Student: The target is a HAD-IIB family hydrolase from a Deltaproteobacteria bacterium: MSGNAKRRLFPQNSTSSLIPSRLVIITDLDGTLLDQQTYSYEAAVPAIGKLKSLGVPLILCSSKTGGEISALWKELSLKDPFIVENGGAIYCPARYFPFSLPAFKSKRSFRVLELGTDVRTLRQVLAEAAADCHATVKSFGTMSVEEICALTGLMKDQATLARKREYDEPFLIDGGDRERLFRILIGKGLTVTHGDRFFHLLGSHSKGKAVRTLLDLYRQRDPSFVSVGLGDSANDLPFLMQVDRPVLVRKKDGSWDTEVTAAISGIERTRAVGPQGWREAVERILTEAGGSSL

The starting design is a 76-residue minibinder: MLRAQIVNDNGKPYLYLAMEGGDPSIVLELNREQFAAFMRLLMNGDDDEEALLRVLERTGLATEEVRRFLEAVRRR

Computed backbone of the complex, before any changes:
């Protein structure tokens, strides 16, 4: 009588959930919650406010560093866990869950689960692989803050935080044999993914594995919830495939990511772009979850 | 040990099949149906060699070169 009893597909009676189960919202940042060019979340503020007033967790999940995400997290006055550097670590506020987190380690006011490979190792392997295949690479480890500003449009303070990587090395390939570079990196057990502007070199971690781990913790607290994931690009597929209700946010150019629509047939899409589309979807989801309970 | 992952490069998805330790490897450009099949396989952690070969066969990508590569991986 082990864990398979928890996989019964017939939970309580069919009417026990007339009021929708609790929601957990997981979101990417750039191009989703944040405007792709300005990094503004202002269009999403009304929906963020509704989530907070209803006690719905909002989980930031992004390629951004712990410094970048915690700054935004504080600015938005969020209290929920967040996922940094494409799943490199899960940051959980102390005492957020009513049970112990033995695999997590204390780091100031957070309990942190480290899932990623040390960025110094990533940088060493990237440099060696690039040399071996005569590829020319520029990475956050070799760029100045000014170069990062020029490439990303970030303000200097933001770019400084973006450069302080622990588990994820963003890079560009300026020349040489890109296919062979990727073959070497993958052969060494590393993961290569592509965001909006950069390739990202990662260890064996992913947004998908990190989100699954966090959702298991939420399930331990409350087995009856609905997870919602919002993203705009193929970099989000790892976690979009782990949630109950994935949402594809429309890109600035008016399109939806073709890799996402190919991988998740019939995925829910927003009509509006970026944070306005994010707001559109979240407000729709909240209306559906709460409208019949009154 | 065999490693498989999809890399998007210039807007096109490529399946990389690599042995631990780097070269040699196989790189396959995927169409939409092939991409969907491999994305479901790989993102769900369902990446054992038999499942991978079965998807390669179903999607028309199990060429003789690919089979030889997989045989070489098994012999290590």
């Amino acid at each position: 009588m082990s864990g398979n009893a928890k996989r019964r597909l017939f939970p309580q009676n069919s009417t026990s959930s007339l009021i929708p189960s609790r929601l957990v919202i997981i979101t990417d940042l750039d191009g989703t919650l944040l405007d792709q060019q300005t990094y503004s979340y202002e269009a999403a503020v009304p929906a963020i406010g509704k989530l907070k007033s209803l006690g719905v967790p909002l989980i930031l999940c992004s390629s951004k560093t712990g410094g970048e995400i915690s700054a935004l997290w504080k600015e938005l006055s969020l209290k929920d866990p967040f996922i940094v550097e494409n799943g490199g670590a899960i940051y959980c506020p102390a005492r957020y869950f009513p049970f112990s987190l033995p695999a997590f380690k204390s780091k100031r006011s957070f309990r942190v689960l480290e899932l990623g490979t040390d960025v110094r190792t990533l940088r060493q392997v990237l440099a060696e692989a690039a040399a071996d295949c005569h590829a020319t690479v520029k990475s956050f480890g070799t760029m100045s803050v000014e170069e990062i500003c020029a490439l990303t449009g970030l303000m200097k303070d933001q770019a400084t935080l973006a450069r302080k990587r622990e588990y994820d090395e963003p890079f560009l390939i300026d020349g040489g044999d890109r296919e062979r570079l990727f073959r070497i990196l993958i052969g060494k057990g590393l993961t290569v993914t592509h965001g909006d502007r950069f390739f990202h070199l990662l260890g064996s971690h992913s947004k998908g594995k990190a989100v699954r781990t966090l959702l298991d913790l939420y399930r331990q607290r409350d087995p009856s919830f609905v997870s919602v994931g919002l993203g705009d690009s193929a970099n989000d597929l790892p976690f979009l495939m782990q949630v109950d209700r994935p949402v594809l946010v429309r890109k600035k150019d008016g399109s939806w990511d073709t890799e996402v629509t190919a991988a998740i047939s019939g995925i829910e899409r927003t009509r509006a772009v970026g944070p306005q589309g994010w707001r559109e979807a979240v407000e729709r989801i909240l209306t559906e979850a709460g409208g019949s309970s009154l | 040990m065999l490693r498989a992952q999809i890399v998007n490069d210039n807007g096109k998805p490529y399946l990389y099949l690599a042995m631990e330790g780097g070269d040699p490897s196989i790189v396959l450009e995927l169409n939409r149906e092939q991409f969907a099949a491999f994305m479901r396989l790989l993102m769900n952690g369902d990446d054992d060699e038999e499942a991978l070969l079965r998807v390669l066969e179903r999607t028309g990508l199990a060429t003789e070169e690919v089979r030889r590569f997989l045989e070489a991986v098994r012999r290590r």

How does it sit on the target?

Tutor: The structures here are predicted, and every binding outcome is computed from them rather than measured. The binder's three strands cover the target helix running from Arg178 to Gly187 and the neighbouring target strand around Val192. The binder's first helix lays Phe35, Met39 and Met43 on a second patch, which includes the target's Leu237, Pro238 and Met241. This design is our initial baseline.

Student: What happens with Tyr16→Arg/Met43→Ala?

Tutor: That mutant is a far poorer predicted binder. In the baseline, Tyr16 on the second strand lies against the target's Glu179, Phe182, Arg183 and Ile186, while Met43 covers the target's Pro238 and Met241. The mutant cannot be placed reliably. Both patches probably lose nonpolar packing, but the two effects can't be separated.

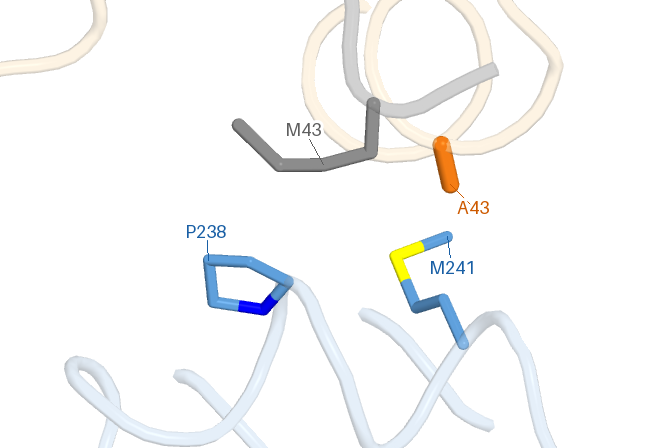
Met43→Ala is laid onto the baseline pose, with the old side chain gray, the new one orange, and target Pro238 and Met241 blue. Throughout, dashed lines are the polar contacts of just the one model drawn; the text counts only contacts that most of the models share.

Student: And Gln5→Val, on the first strand?

Tutor: It is predicted to be very damaging. Gln5 rests against the target's Ile186 and Thr191 and hydrogen-bonds to the target backbone at Leu190 and Val192. Valine's side chain cannot form such bonds, which may be why no dependable binding mode emerges.

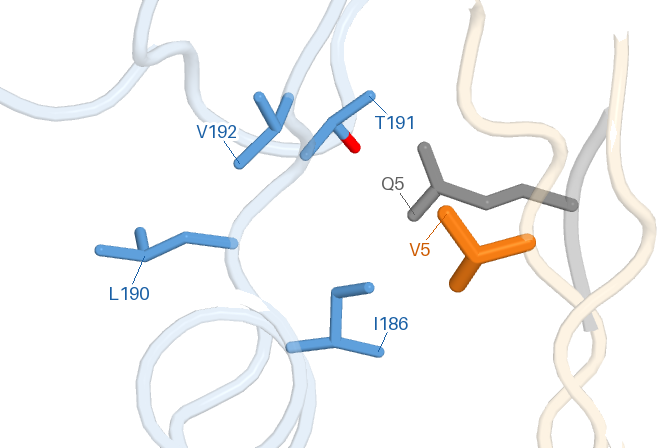
Gln5→Val is shown with target Ile186, Leu190, Thr191 and Val192.

Student: What about Arg3→Ala, on the same strand?

Tutor: The mutant is predicted to bind more weakly. Arg3 reaches the target's loop residue Gly189, whereas alanine touches the target's Ile186 instead. A methyl group seems an incomplete substitute for the long side chain.

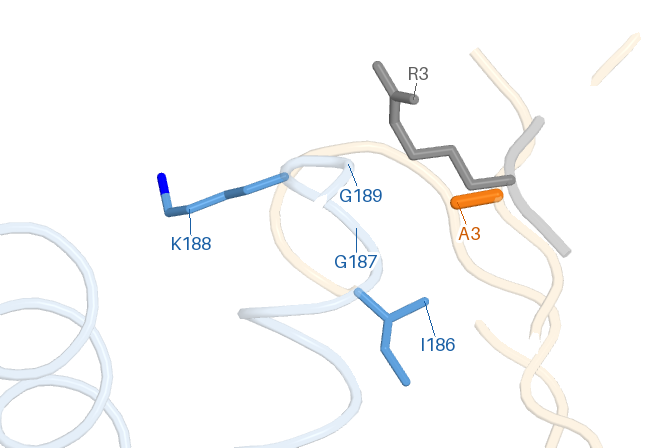
Arg3→Ala appears beside target Ile186, Gly187, Lys188 and Gly189.

Student: How does Asp9→Asn/Pro13→Ala fare?

Tutor: Predicted binding is much weaker. Asp9, on the first strand, forms a salt bridge with the target's Arg178 and contacts its Phe182. Pro13, on the second, only grazes the target's Glu259. The mutant's placement is uncertain. Losing the negative charge is a plausible cause, though removing proline could also affect the backbone.

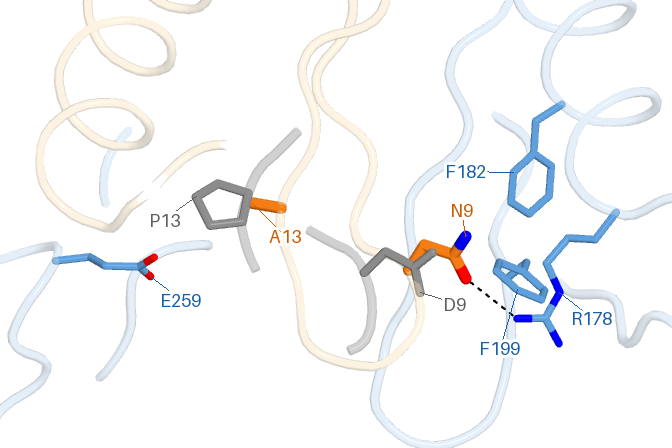
Asp9→Asn/Pro13→Ala is drawn with target Arg178, Phe182, Phe199 and Glu259.

Student: And Pro13→Val/Val27→Ala?

Tutor: This is a poorer predicted binder. Val13 brushes the target's Glu259 just as proline does. On the third strand, Val27 contacts the target's Glu179 and Arg183, and alanine keeps only Glu179. That lost packing may be the cost, although neither mutation is seen alone. New contacts from binder Arg3 to target Gly187 and binder Gly22 to target Arg180 don't make up the difference.

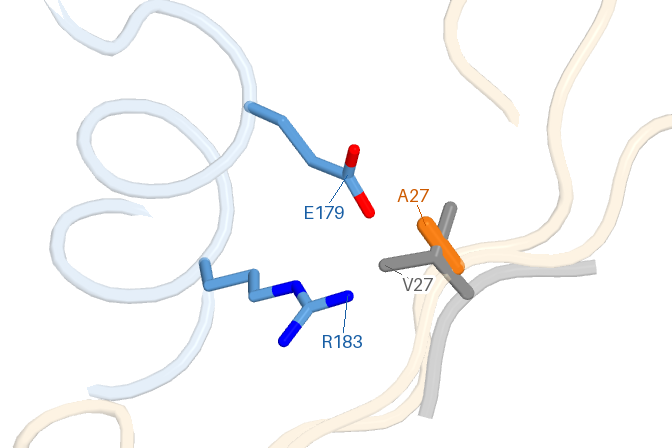
Val27→Ala is shown beside target Glu179 and Arg183.

Student: What does Arg3→Val do?

Tutor: It is predicted to be strongly damaging, more so than alanine. Where Arg3 meets the target's Gly189, the mutant offers no trustworthy arrangement to compare. Both replacements remove length and charge, and valine's branching close to the backbone may add a poor fit.

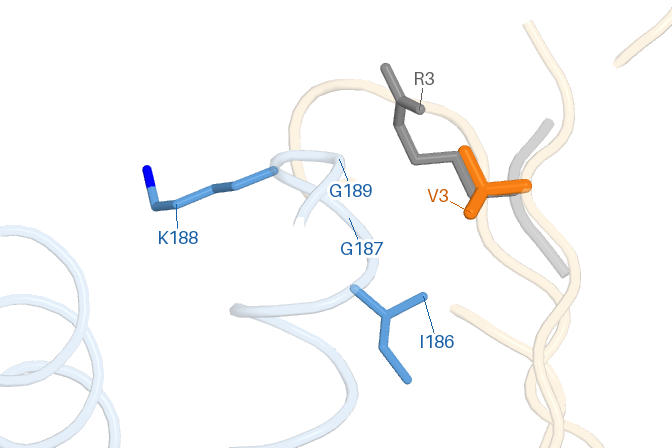
Arg3→Val appears with target Ile186, Gly187, Lys188 and Gly189.

Student: What about Phe35→His/Met39→Phe, in the first helix?

Tutor: The pair is predicted to be tolerated, with no clear change, so the baseline stays. Phe35 lies against the target's Leu237 and Glu259, while histidine only skims Glu259. Met39 reaches the target's Leu237, Met241 and Ala263, while phenylalanine keeps just Leu237. Either these positions are forgiving, or the losses are offset as binder Arg3 and Gly22 again pick up target Gly187 and Arg180.

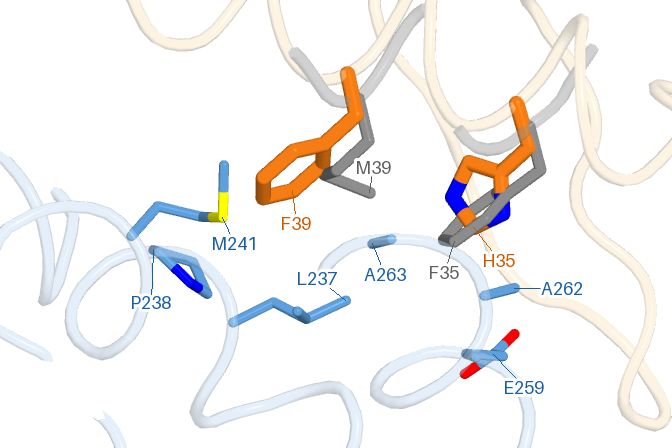
Phe35→His/Met39→Phe is drawn with target Leu237, Pro238, Met241, Glu259, Ala262 and Ala263.

Student: And Ser25→Thr, on the third strand?

Tutor: It is predicted to bind more weakly. Ser25 sits against the target's Arg183 and hydrogen-bonds to it through both backbone and side chain. Threonine keeps the hydroxyl, so its extra methyl may disturb that geometry, but the mutant's position is too uncertain to tell.

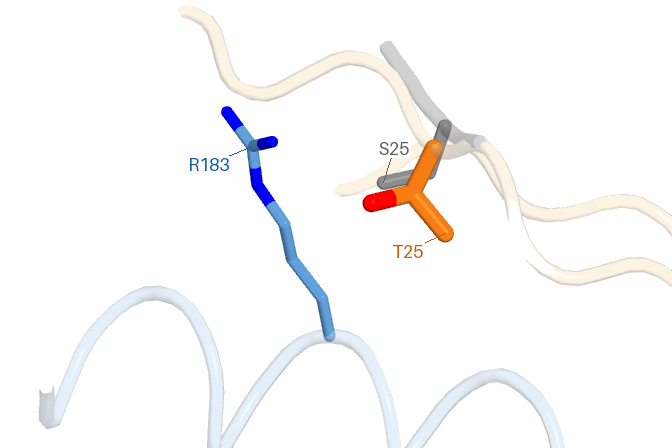
Ser25→Thr is shown next to target Arg183.

Student: How about Asn10→Arg, in the loop after the first strand?

Tutor: That gives a far better predicted binder, and it becomes the baseline. Asn10 hardly meets the target's Arg178, and arginine puts a positive charge near it, which would ordinarily repel. The local contact therefore doesn't explain the result. Gains elsewhere may contribute: binder Arg3 contacts target Gly187, and binder Arg32 hydrogen-bonds to the backbone of target Thr258.

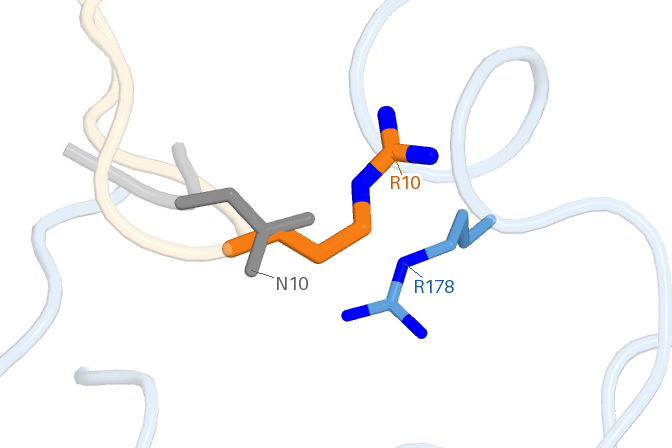
Asn10→Arg is shown next to target Arg178.

Student: With Arg10 carried forward, what does Gln5→Lys/Arg32→Asn do?

Tutor: The combination is predicted to be severely damaging. In the baseline, Gln5 bonds to the target backbone at Leu190 and Val192. Arg32, in the first helix, hydrogen-bonds to the target's Thr258 and Thr261 and leans on its Ala262. No reliable complex emerges for the mutant. Lysine can donate hydrogen bonds but cannot accept them as an amide does, and asparagine has less reach than arginine. Either could matter.

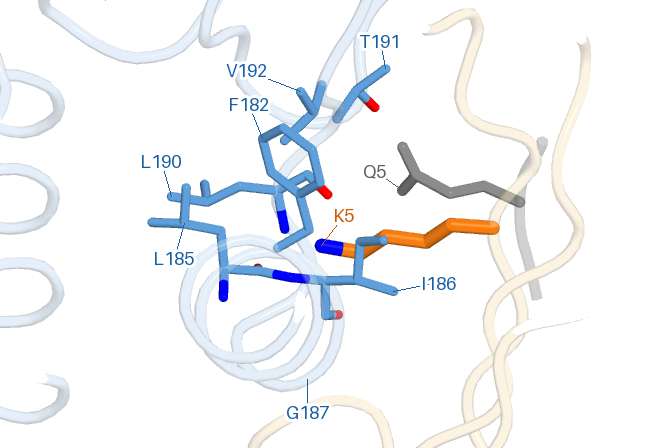
Gln5→Lys is laid onto the baseline pose among target residues including Ile186, Leu190, Thr191 and Val192.

Student: And Asp9→Trp/Met43→Phe?

Tutor: This mutant is predicted to bind far more weakly. Asp9 pairs with the target's Arg178 and now touches its Phe199, while Met43 covers the target's Pro238 and Met241. The new contacts can't be assigned with confidence. Tryptophan removes the salt bridge and adds bulk, which fits a need for aspartate, but phenylalanine may share the blame.

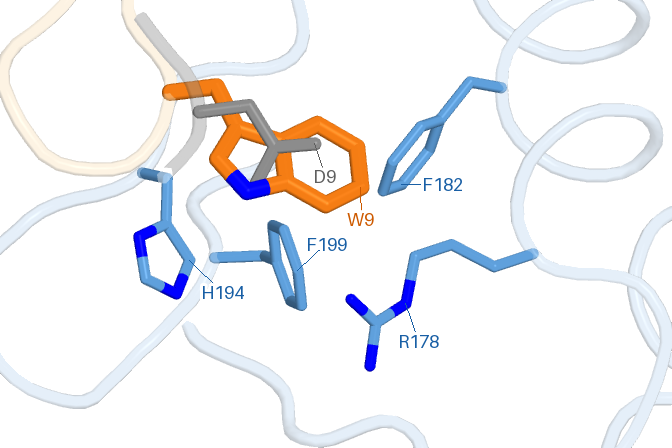
Asp9→Trp appears with target Arg178, Phe182, His194 and Phe199.

Student: What about Ala36→Leu/Met43→Phe, both in the first helix?

Tutor: It is a much poorer predicted binder. Leu36 presses against the target's Ala262 and Ala263, which alanine scarcely reaches, and Phe43 adds the target's Gln242 to methionine's contacts. However, binder Phe35 loses target Leu237. The larger side chains may prop the helix out of position, so added contacts need not mean a better fit.

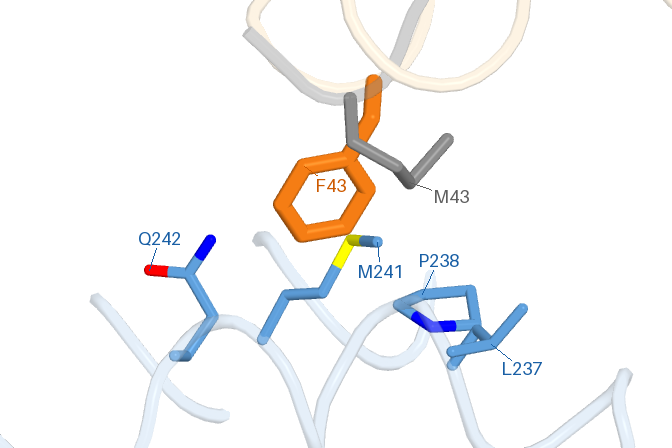
Met43→Phe is drawn with target Leu237, Pro238, Met241 and Gln242.

Student: How does Gln5→Asn/Ala18→Val fare?

Tutor: It is predicted to bind more tightly, and both mutations join the baseline. Asn5 still contacts the target's Ile186 and Thr191 and bonds to the backbone of its Val192, though no longer to Leu190. On the second strand, Ala18 only brushes the target helix, whereas Val18 settles against its Ile186. Binder Val7 gains target Phe199, and binder Ser25 regains hydrogen bonds to target Arg183 that the previous baseline lacks. Meanwhile, binder Arg3 loses target Gly187, and binder Asp23 loses its salt bridge to target Arg180. Keeping an amide while adding nonpolar packing is a plausible explanation, but neither mutation can be credited alone.

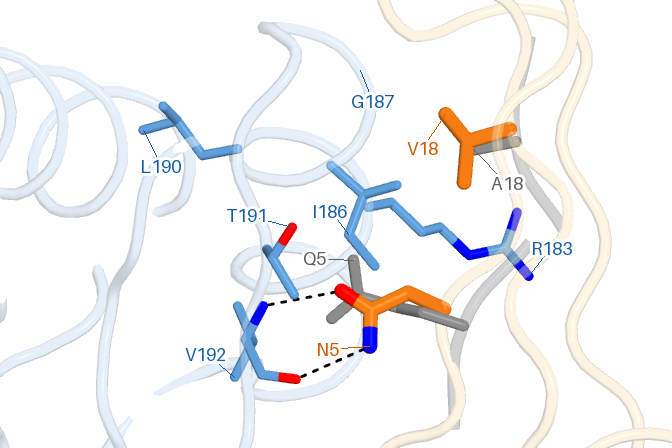
Gln5→Asn/Ala18→Val is shown with target Arg183, Ile186, Gly187, Leu190, Thr191 and Val192.

Student: And Val7→Ile, on the first strand?

Tutor: It is predicted to be tolerated without a clear gain, so the baseline keeps valine. Both side chains nestle against the target's Phe182, Val192 and Phe199, although binder Val27 loses target Glu179 in the mutant. This hydrophobic patch seems to accept the extra carbon without rewarding it.

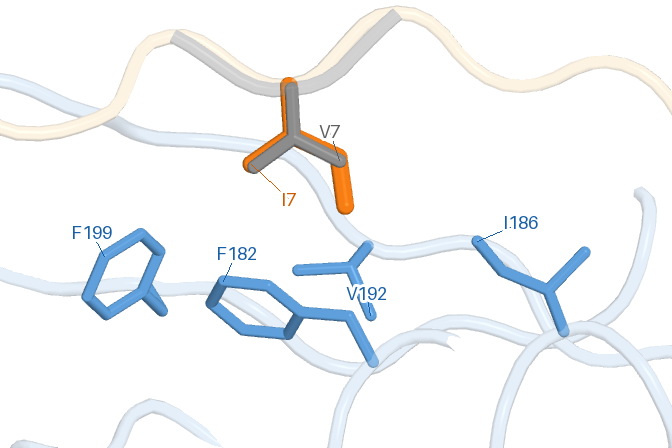
Val7→Ile appears with target Phe182, Ile186, Val192 and Phe199.

Student: Which design comes out best overall?

Tutor: The one carrying Gln5→Asn/Asn10→Arg/Ala18→Val. It is a far better predicted binder than the start, and its interface is modelled with confidence. Its sequence is: MLRANIVNDRGKPYLYLVMEGGDPSIVLELNREQFAAFMRLLMNGDDDEEALLRVLERTGLATEEVRRFLEAVRRR

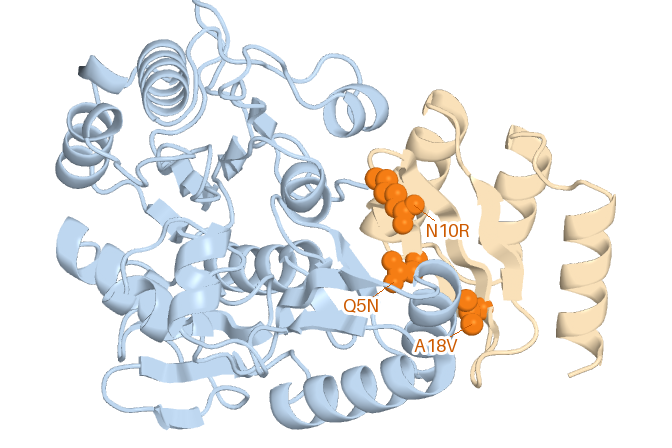
The whole final complex shows the target in pale blue, the binder in pale orange, and the side chains from Gln5→Asn/Asn10→Arg/Ala18→Val as orange spheres.

Student: So what does this target want from a binder?

Tutor: On the binder's strands, the predictions favor an amide at position 5 that can bond to the target backbone at Val192, and a branched hydrophobic residue at 7. They favor Arg3 beside the target's Gly189 and a small hydroxyl side chain, Ser25, beside its Arg183. Paired mutations suggest, less directly, keeping the acidic Asp9 opposite the target's Arg178, with the aromatic Tyr16 and nonpolar Val18 and Val27 covering the target helix. Arg10 in the binder's loop is strongly favored, for unclear reasons.

On the binder's helix, positions 35 and 39 allow some variation, while a small Ala36 with a flexible Met43 appears to suit the second patch. The predictions argue against enlarging those two together, shortening Arg3, adding a methyl to Ser25, or giving up the amide at 5 and, probably, the negative charge at 9.